Interviewer: How does a binder cover a helical surface where leucines and valines lie among lysines, arginines and polar side chains? It has to bury the greasy parts without stranding the charges. That is the problem at this site on the flagellar protein FliT from Litoreibacter ponti.

The target is: MGSLLRVLKEIRWRLDRMDWERISEHCTDAQAIVATLQSSSSVEISEEGSKALAGMATQMAWLSKLSDKALHEDGPIDQVKVKNMLNRNTLKATALQVELKEKALNA

The starting minibinder, 74 residues long, is: VKKKKKKKKKRKKEYKKKIIAFAKKLLKIITKLVDIQDKIVEKQKDPEIVKKIVNIITKIIYAIIDLIDELFKA

Computed backbone of the complex, before any changes:
């Protein structure tokens, strides 16, 4: 969970600098972290948490494709929409972190 | 000495429960901030105002996330 939140922070920082190449790389890293979390048998994730992970993977794939298009000088990118999406994903990742911490305490 | 160790463990677990409860309250604040952001992006027509508000909300969200990380390290 800490790694995913760190990568989301890096994407946000790179977005302010319009560093689309780094954003695409970080989106790939985020997808790999989500895949690891989805496949982990040592962590009990709620159905809501599983849906959040799947949604995050889809949106990171979308942002990766958008970033690759931006490198080819496509039209303007809606940075506000991207920031809104990042904030929503950060919320979902944080909620999952809290859920996992609570479950670890109660185990 | 063993009795003291068991009491220390129980108090540490109680403290961690309070940390989780506080983190949940912080999470509710983040949820409200995201809801406000969604409404502003949808309804506000001035793109410069939208950019400023989204930037402020984003900074507050990450400050709260950093606080949650510090709570879990303690």
């Amino acid at each position: 969970m800490g790694s995913l939140l760190r990568v989301l922070k890096e994407i946000r920082w790179r977005l302010d600098r319009m560093d689309w190449e780094r954003i695409s790389e970080h989106c790939t890293d985020a997808q790999a972290i989500v895949a690891t979390l989805q496949s982990s048998s040592s962590v009990e994730i709620s159905e809501e948490g599983s849906k959040a992970l799947a949604g995050m993977a889809t949106q990171m794939a979308w942002l990766s494709k958008l970033s690759d298009k931006a490198l080819h000088e496509d039209g303007p990118i809606d940075q506000v929409k991207v920031k809104n999406m990042l904030n929503r994903n950060t919320l979902k990742a944080t909620a999952l972190q809290v859920e996992l911490k609570e479950k670890a305490l109660n185990a | 000495v063993k009795k003291k160790k068991k009491k220390k463990k129980k108090r540490k677990k109680e403290y961690k429960k309070k940390i989780i409860a506080f983190a949940k309250k912080l999470l509710k604040i983040i949820t409200k901030l995201v809801d406000i952001q969604d409404k502003i992006v949808e309804k506000q027509k001035d793109p410069e105002i939208v950019k400023k508000i989204v930037n402020i909300i984003t900074k507050i969200i990450y400050a709260i996330i950093d606080l949650i990380d510090e709570l879990f390290k303690a």

Designer: The binder meets it with two helices. Every structure and outcome here reflects a computational prediction of the interface, not a measurement. Each mutant is built on the best design so far, the reference, and compared with it. Substitutions are always in the binder.

Interviewer: What happens with D38->S, V50->E, I65->L and D69->E?

Designer: Computed binding is about level, so the reference stays. On the first helix, S38 keeps only a hydrogen bond to target R88, where aspartate has a salt bridge and also bonds to target N84. On the second, E50 leaves target V80, L65 shifts from target T90 to T94, and E69 finds no steady partner. Binder D35 picks up a bridge to R88, which may offset the losses.

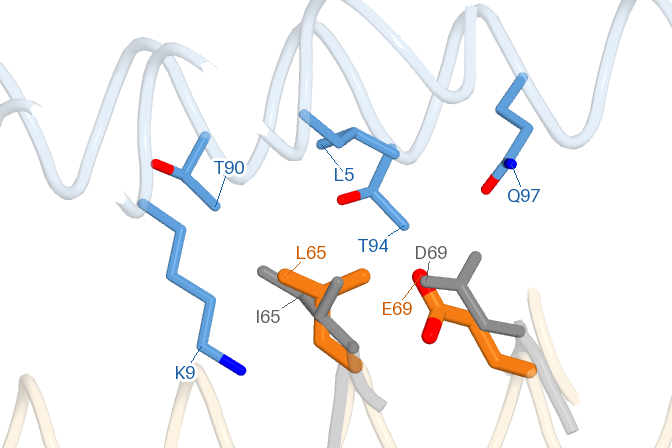
I65->L and D69->E near target T90, T94 and Q97, with old side chains gray, new ones orange and target residues blue. Throughout, dashed lines are the polar contacts of just the one model drawn; some don't hold up in repeat predictions, and the text doesn't count them.

Interviewer: And D38->E alone?

Designer: Computed binding goes up, and this becomes the reference. Glutamate keeps the salt bridge to target R88 but gives up the hydrogen bond to target N84. Binder D35 also pairs with R88, while binder V54 and T58 settle against target V80 and K83, respectively. The extra methylene may let the charges meet with the helices seated a little differently.

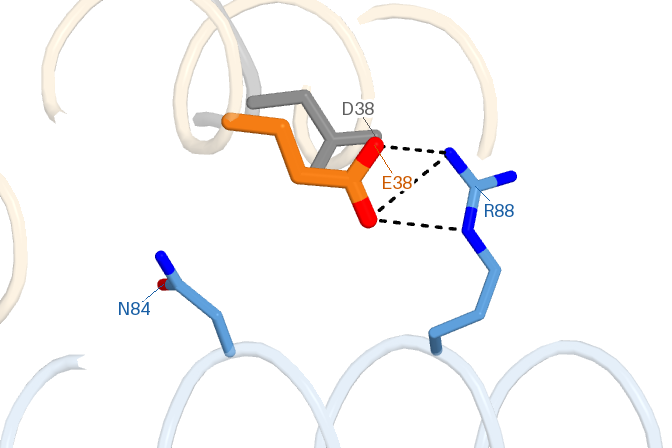
D38->E beside target N84 and R88.

Interviewer: What about K24->G, L27->W and E38->K?

Designer: Predicted affinity falls sharply, and the mutant is dropped. It has no reliable placement on the target, so I can reason only from the old contacts. Binder K24 pairs with target E102, L27 lies against target T94, A95 and V98, and E38 pairs with target R88. Glycine removes a charge and tends to destabilize helices, tryptophan may crowd the fit, and lysine would face a like charge. Any of these could contribute.

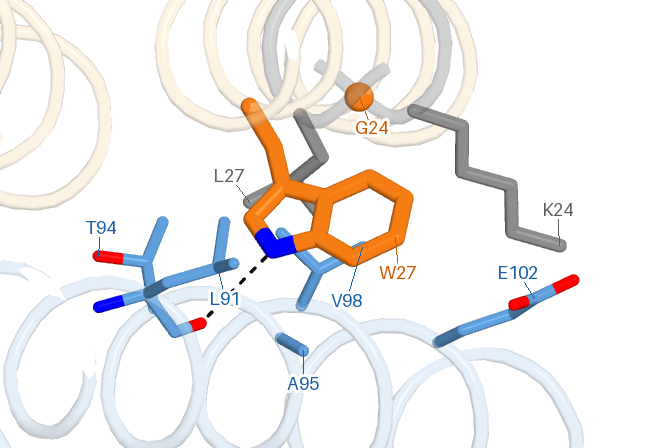
L27->W and K24->G with target T94, A95, V98 and E102.

Interviewer: How does I65->Y fare?

Designer: It is expected to reduce affinity, so isoleucine stays. I65 rests on target T90. Tyrosine reaches further, touching target L91 and T94 too and hydrogen bonding to the backbone of N87 and L91. But nearby binder Y62 loses its hydrogen bond to T90 and its packing against target K9. The new ring seems to make its contacts at its neighbor's expense.

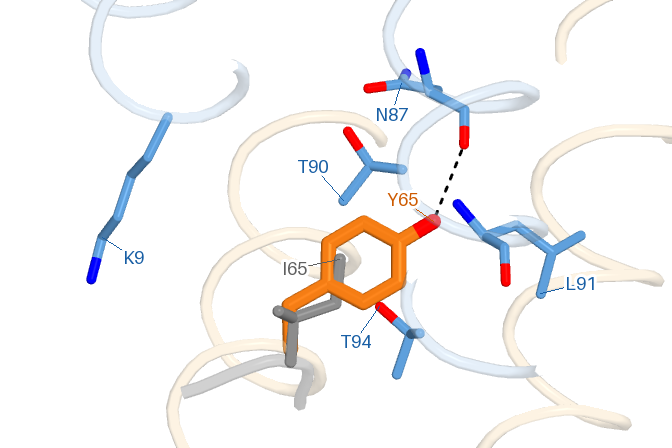
I65->Y among target N87, T90, L91 and T94.

Interviewer: Take V41->L, K51->R, D69->E and F72->L together.

Designer: They are expected to enhance affinity, and all four carry forward. L41 extends from target V80 to N84, and R51 lies against V80, which lysine only grazes. E69 keeps the reference's salt bridge to target K9 and adds packing against target L5. L72 covers target Q97, V98 and K101, as phenylalanine does. Longer reach at both ends of the interface plausibly helps, but no single substitution can take the credit.

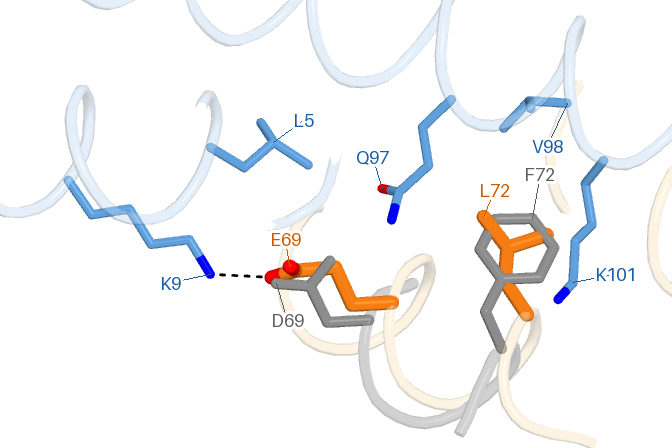
F72->L and D69->E with target L5, K9, Q97, V98 and K101.

Interviewer: What do K24->M, V50->A, N55->Y and Y62->E do?

Designer: Computed binding goes down, and none is kept. M24 touches target V98 and E102 but cannot form lysine's salt bridge. A50 loses a marginal contact, and Y55 loses the hydrogen bond to target K83. E62 gains a bridge to target R12, but sacrifices the ring that spans target K9, R12 and T90. The new charge pair apparently cannot cover the combined losses.

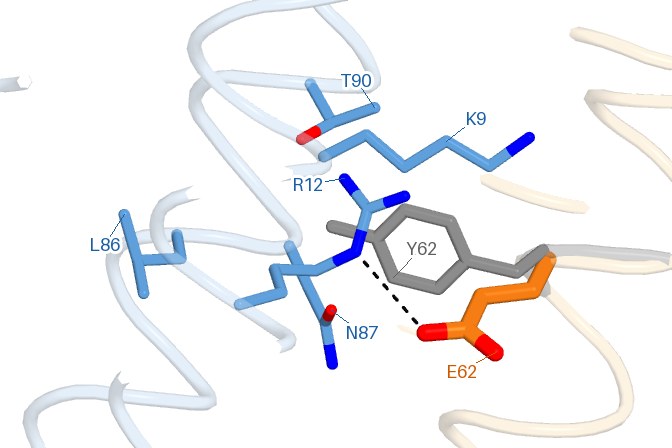
Y62->E near target K9, R12 and T90.

Interviewer: And I65->V?

Designer: Predicted affinity hardly moves, and the reference stands. Valine is a carbon shorter and likewise beta-branched, and it still rests on target T90. Binder Q37 and T58 gain contacts with target N84 and N87, respectively, to no evident benefit.

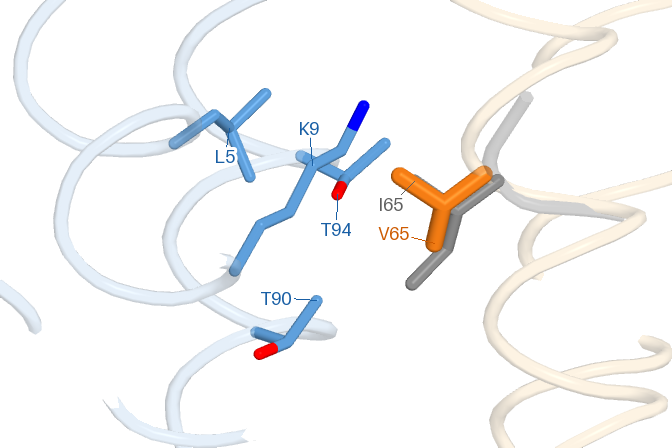
I65->V beside target T90 and T94.

Interviewer: What comes of K17->R, E38->G and K45->G?

Designer: That combination lowers computed binding and is set aside. R17 lies against target L105 just as lysine does, and loop position 45 has no steady contact either way. G38 loses the salt bridge to target R88 and only brushes target N84. I suspect that loss, along with glycine's flexibility within a helix, though the substitution is not isolated here.

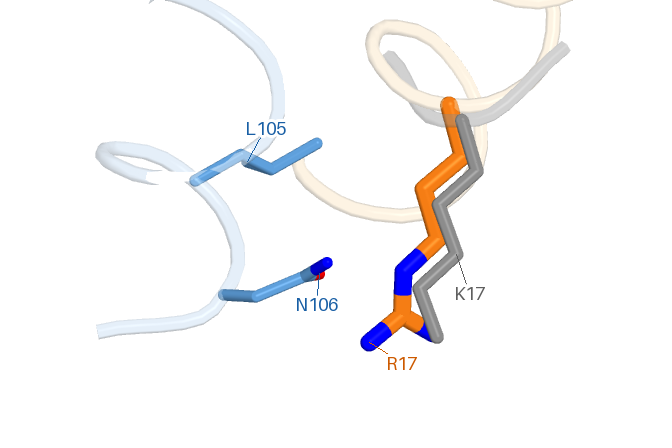
K17->R next to target L105 and N106.

Interviewer: How about K24->R, T58->N and L72->A?

Designer: Computed binding goes down a long way, so the reference holds. R24 preserves the bridge to target E102 and adds contact with target V98. N58 hydrogen bonds to target R12, abandoning threonine's bond to target N87 and its packing against K83. A72 retains target Q97 but no longer packs against V98 or K101, although its backbone bonds to K101. The second helix may be loosened at both its middle and its end.

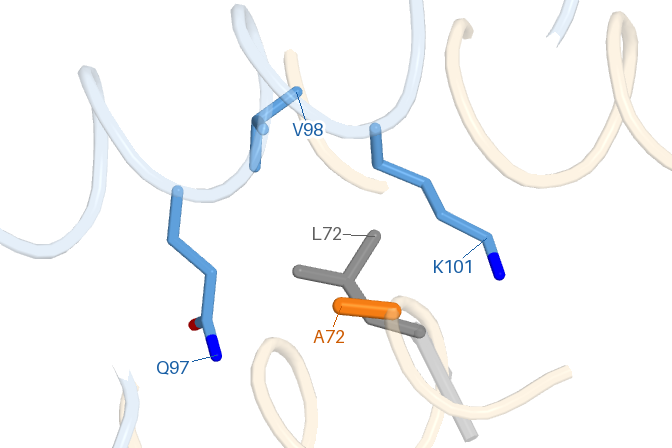
L72->A facing target Q97, V98 and K101.

Interviewer: Suppose the substitutions are V50->I, Y62->F and I68->M.

Designer: They are expected to reduce affinity greatly, and are not kept. Yet I50 packs against target V80, M68 still meets target T94, and F62 still covers target K9, R12 and T90. Phenylalanine lacks the hydroxyl that bonds to T90, and binder A23, R51 and T58 lose packing elsewhere. The hydroxyl is a reasonable suspect, but these contacts do not fully explain so large a drop.

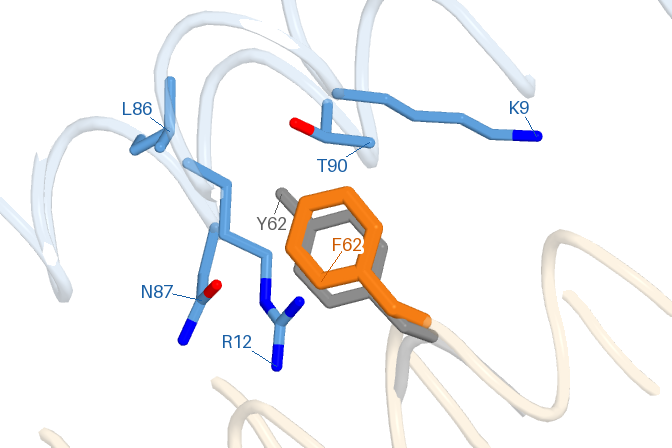
Y62->F with target K9, R12 and T90.

Interviewer: What is the result of V1->S, N55->D and A74->V?

Designer: Computed binding goes up, and the mutant becomes the reference with all three. D55 turns a neutral hydrogen bond to target K83 into a salt bridge, with almost no change in size. Positions 1 and 74, at the binder's ends, have no steady target contact before or after. The charge pair is the likeliest explanation, though effects from the ends cannot be excluded.

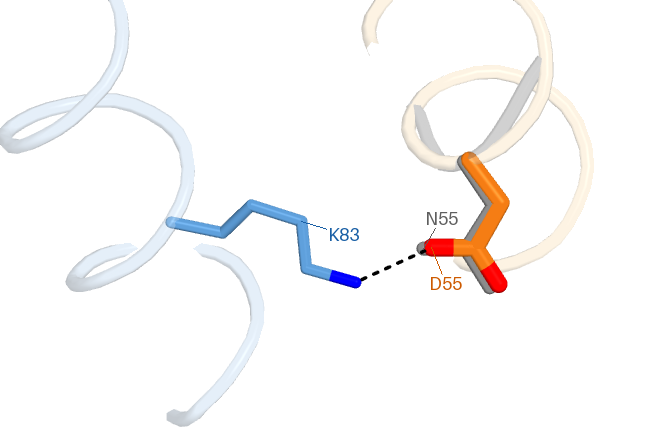
N55->D opposite target K83.

Interviewer: And L72->M?

Designer: Expected affinity is much the same, so leucine remains. Methionine covers the same target Q97, V98 and K101 and keeps the backbone hydrogen bond to K101, while binder V54 and I61 lose some packing. This patch seems to accept sizeable nonpolar side chains of different shapes.

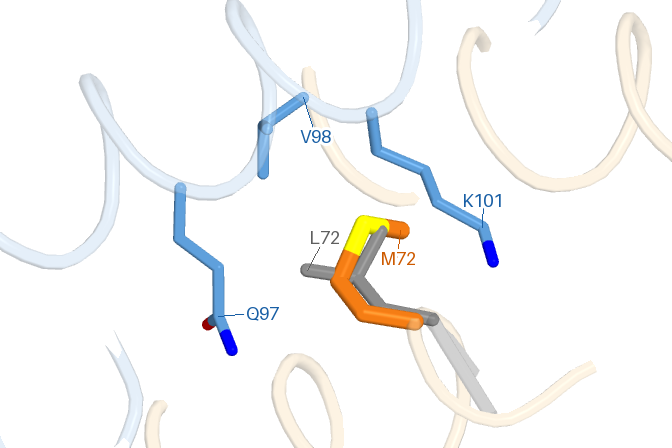
L72->M against target Q97, V98 and K101.

Interviewer: What does K16->Q do?

Designer: It leaves computed binding essentially unchanged and is not adopted. Both side chains lie against target L105. A leucine offers no partner for a charge, so the contact probably uses the methylenes that lysine and glutamine share.

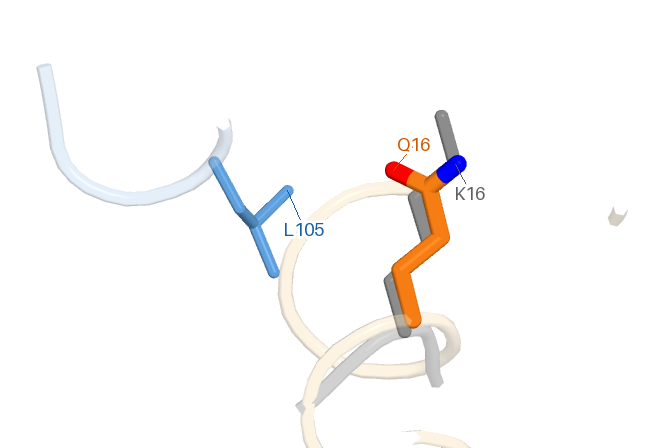
K16->Q beside target L105.

Interviewer: How does V34->I compare?

Designer: It comes out about even in predicted affinity, and valine stays. Isoleucine keeps the packing against target N87 and R88 and reaches target L91, while binder E38 gains contact with target N84. A fuller set of contacts does not necessarily improve the prediction.

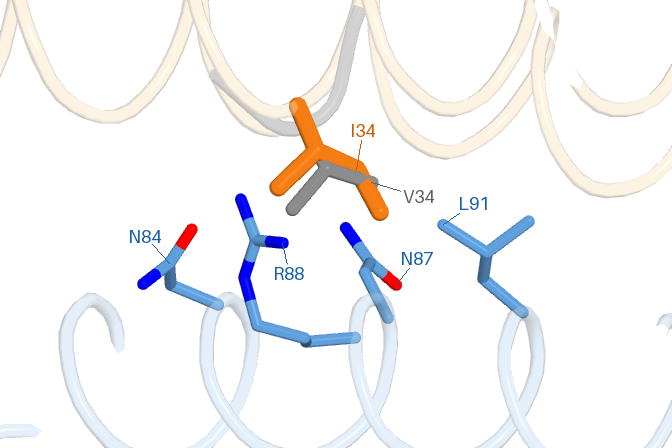
V34->I among target N84, N87, R88 and L91.

Interviewer: What about I65->V on the present reference?

Designer: Computed binding again holds steady, and the reference is retained. Valine keeps the contact with target T90. Binder T58 shifts its packing from target K83 to N87, and binder V34 loses N87, adjustments that appear to balance.

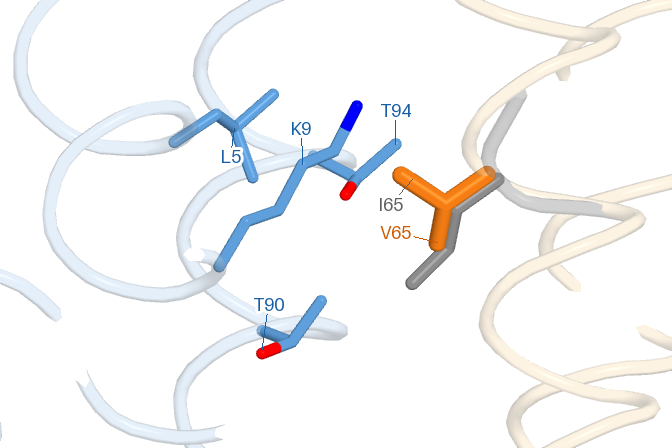
I65->V near target L5, K9, T90 and T94.

Interviewer: And K16->Q, E38->D and I65->V combined?

Designer: There is no clear change in computed binding, so none carries forward. Q16 and V65 keep their contacts with target L105 and T90. D38 still bridges to target R88, though binder D35 no longer does. This qualifies the earlier gain from glutamate: its advantage over aspartate may depend on the surrounding sequence.

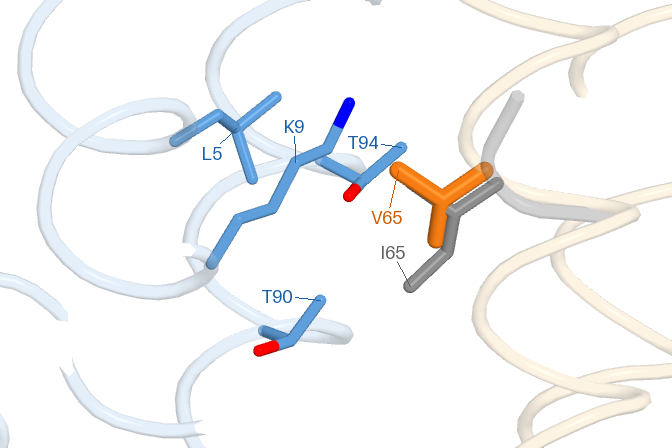
I65->V with target T90 and T94.

Interviewer: What happens with L41->I?

Designer: Predicted affinity stays about where it is, and leucine is kept. The isomer holds on to target V80 and N84 and also touches target K81. Either branching pattern seems to serve at this edge of the site.

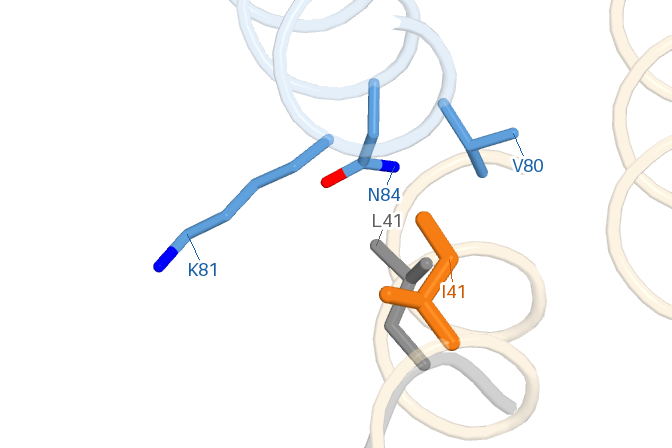
L41->I beside target V80, K81 and N84.

Interviewer: Which design is best overall?

Designer: The reference carrying V1->S, D38->E, V41->L, K51->R, N55->D, D69->E, F72->L and A74->V. Its computed binding is far above that of the start, and its interface is predicted with confidence.

Its sequence is: SKKKKKKKKKRKKEYKKKIIAFAKKLLKIITKLVDIQEKILEKQKDPEIVRKIVDIITKIIYAIIDLIEELLKV

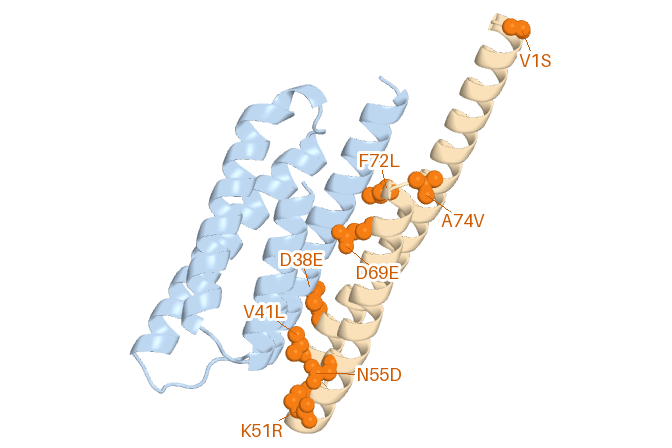
The whole final complex, with the target pale blue, the binder pale orange and side chains that differ from the start as orange spheres.

Interviewer: So what does this target want from a binder?

Designer: The predictions favor a nonpolar core flanked by matched charges. Binder acids face the target's bases: D35 and E38 at R88, D55 at K83, and D66 and E69 at K9. Binder K24 supplies the opposite charge for target E102. Between them, binder A23, L27, I30, I65 and I68 cover the target helix from T90 to V98. Binder Q37 and T58 hydrogen bond to target N87, and binder Y62 provides both a packing ring and a hydroxyl for target T90.

There is room for variation in the binder: valine or isoleucine at 34 and 65, leucine or isoleucine at 41, leucine or methionine at 72, and lysine or glutamine at 16. The predictions disfavor tyrosine at 65. They also disfavor mutants that replace Y62 or T58, put glycine or lysine at 38, remove the charge at 24, enlarge 27 to tryptophan or shrink 72 to alanine, although those warnings all come from combined substitutions. On the whole they favor modest changes in reach or charge that preserve the packing and hydrogen bonds at the center of the site.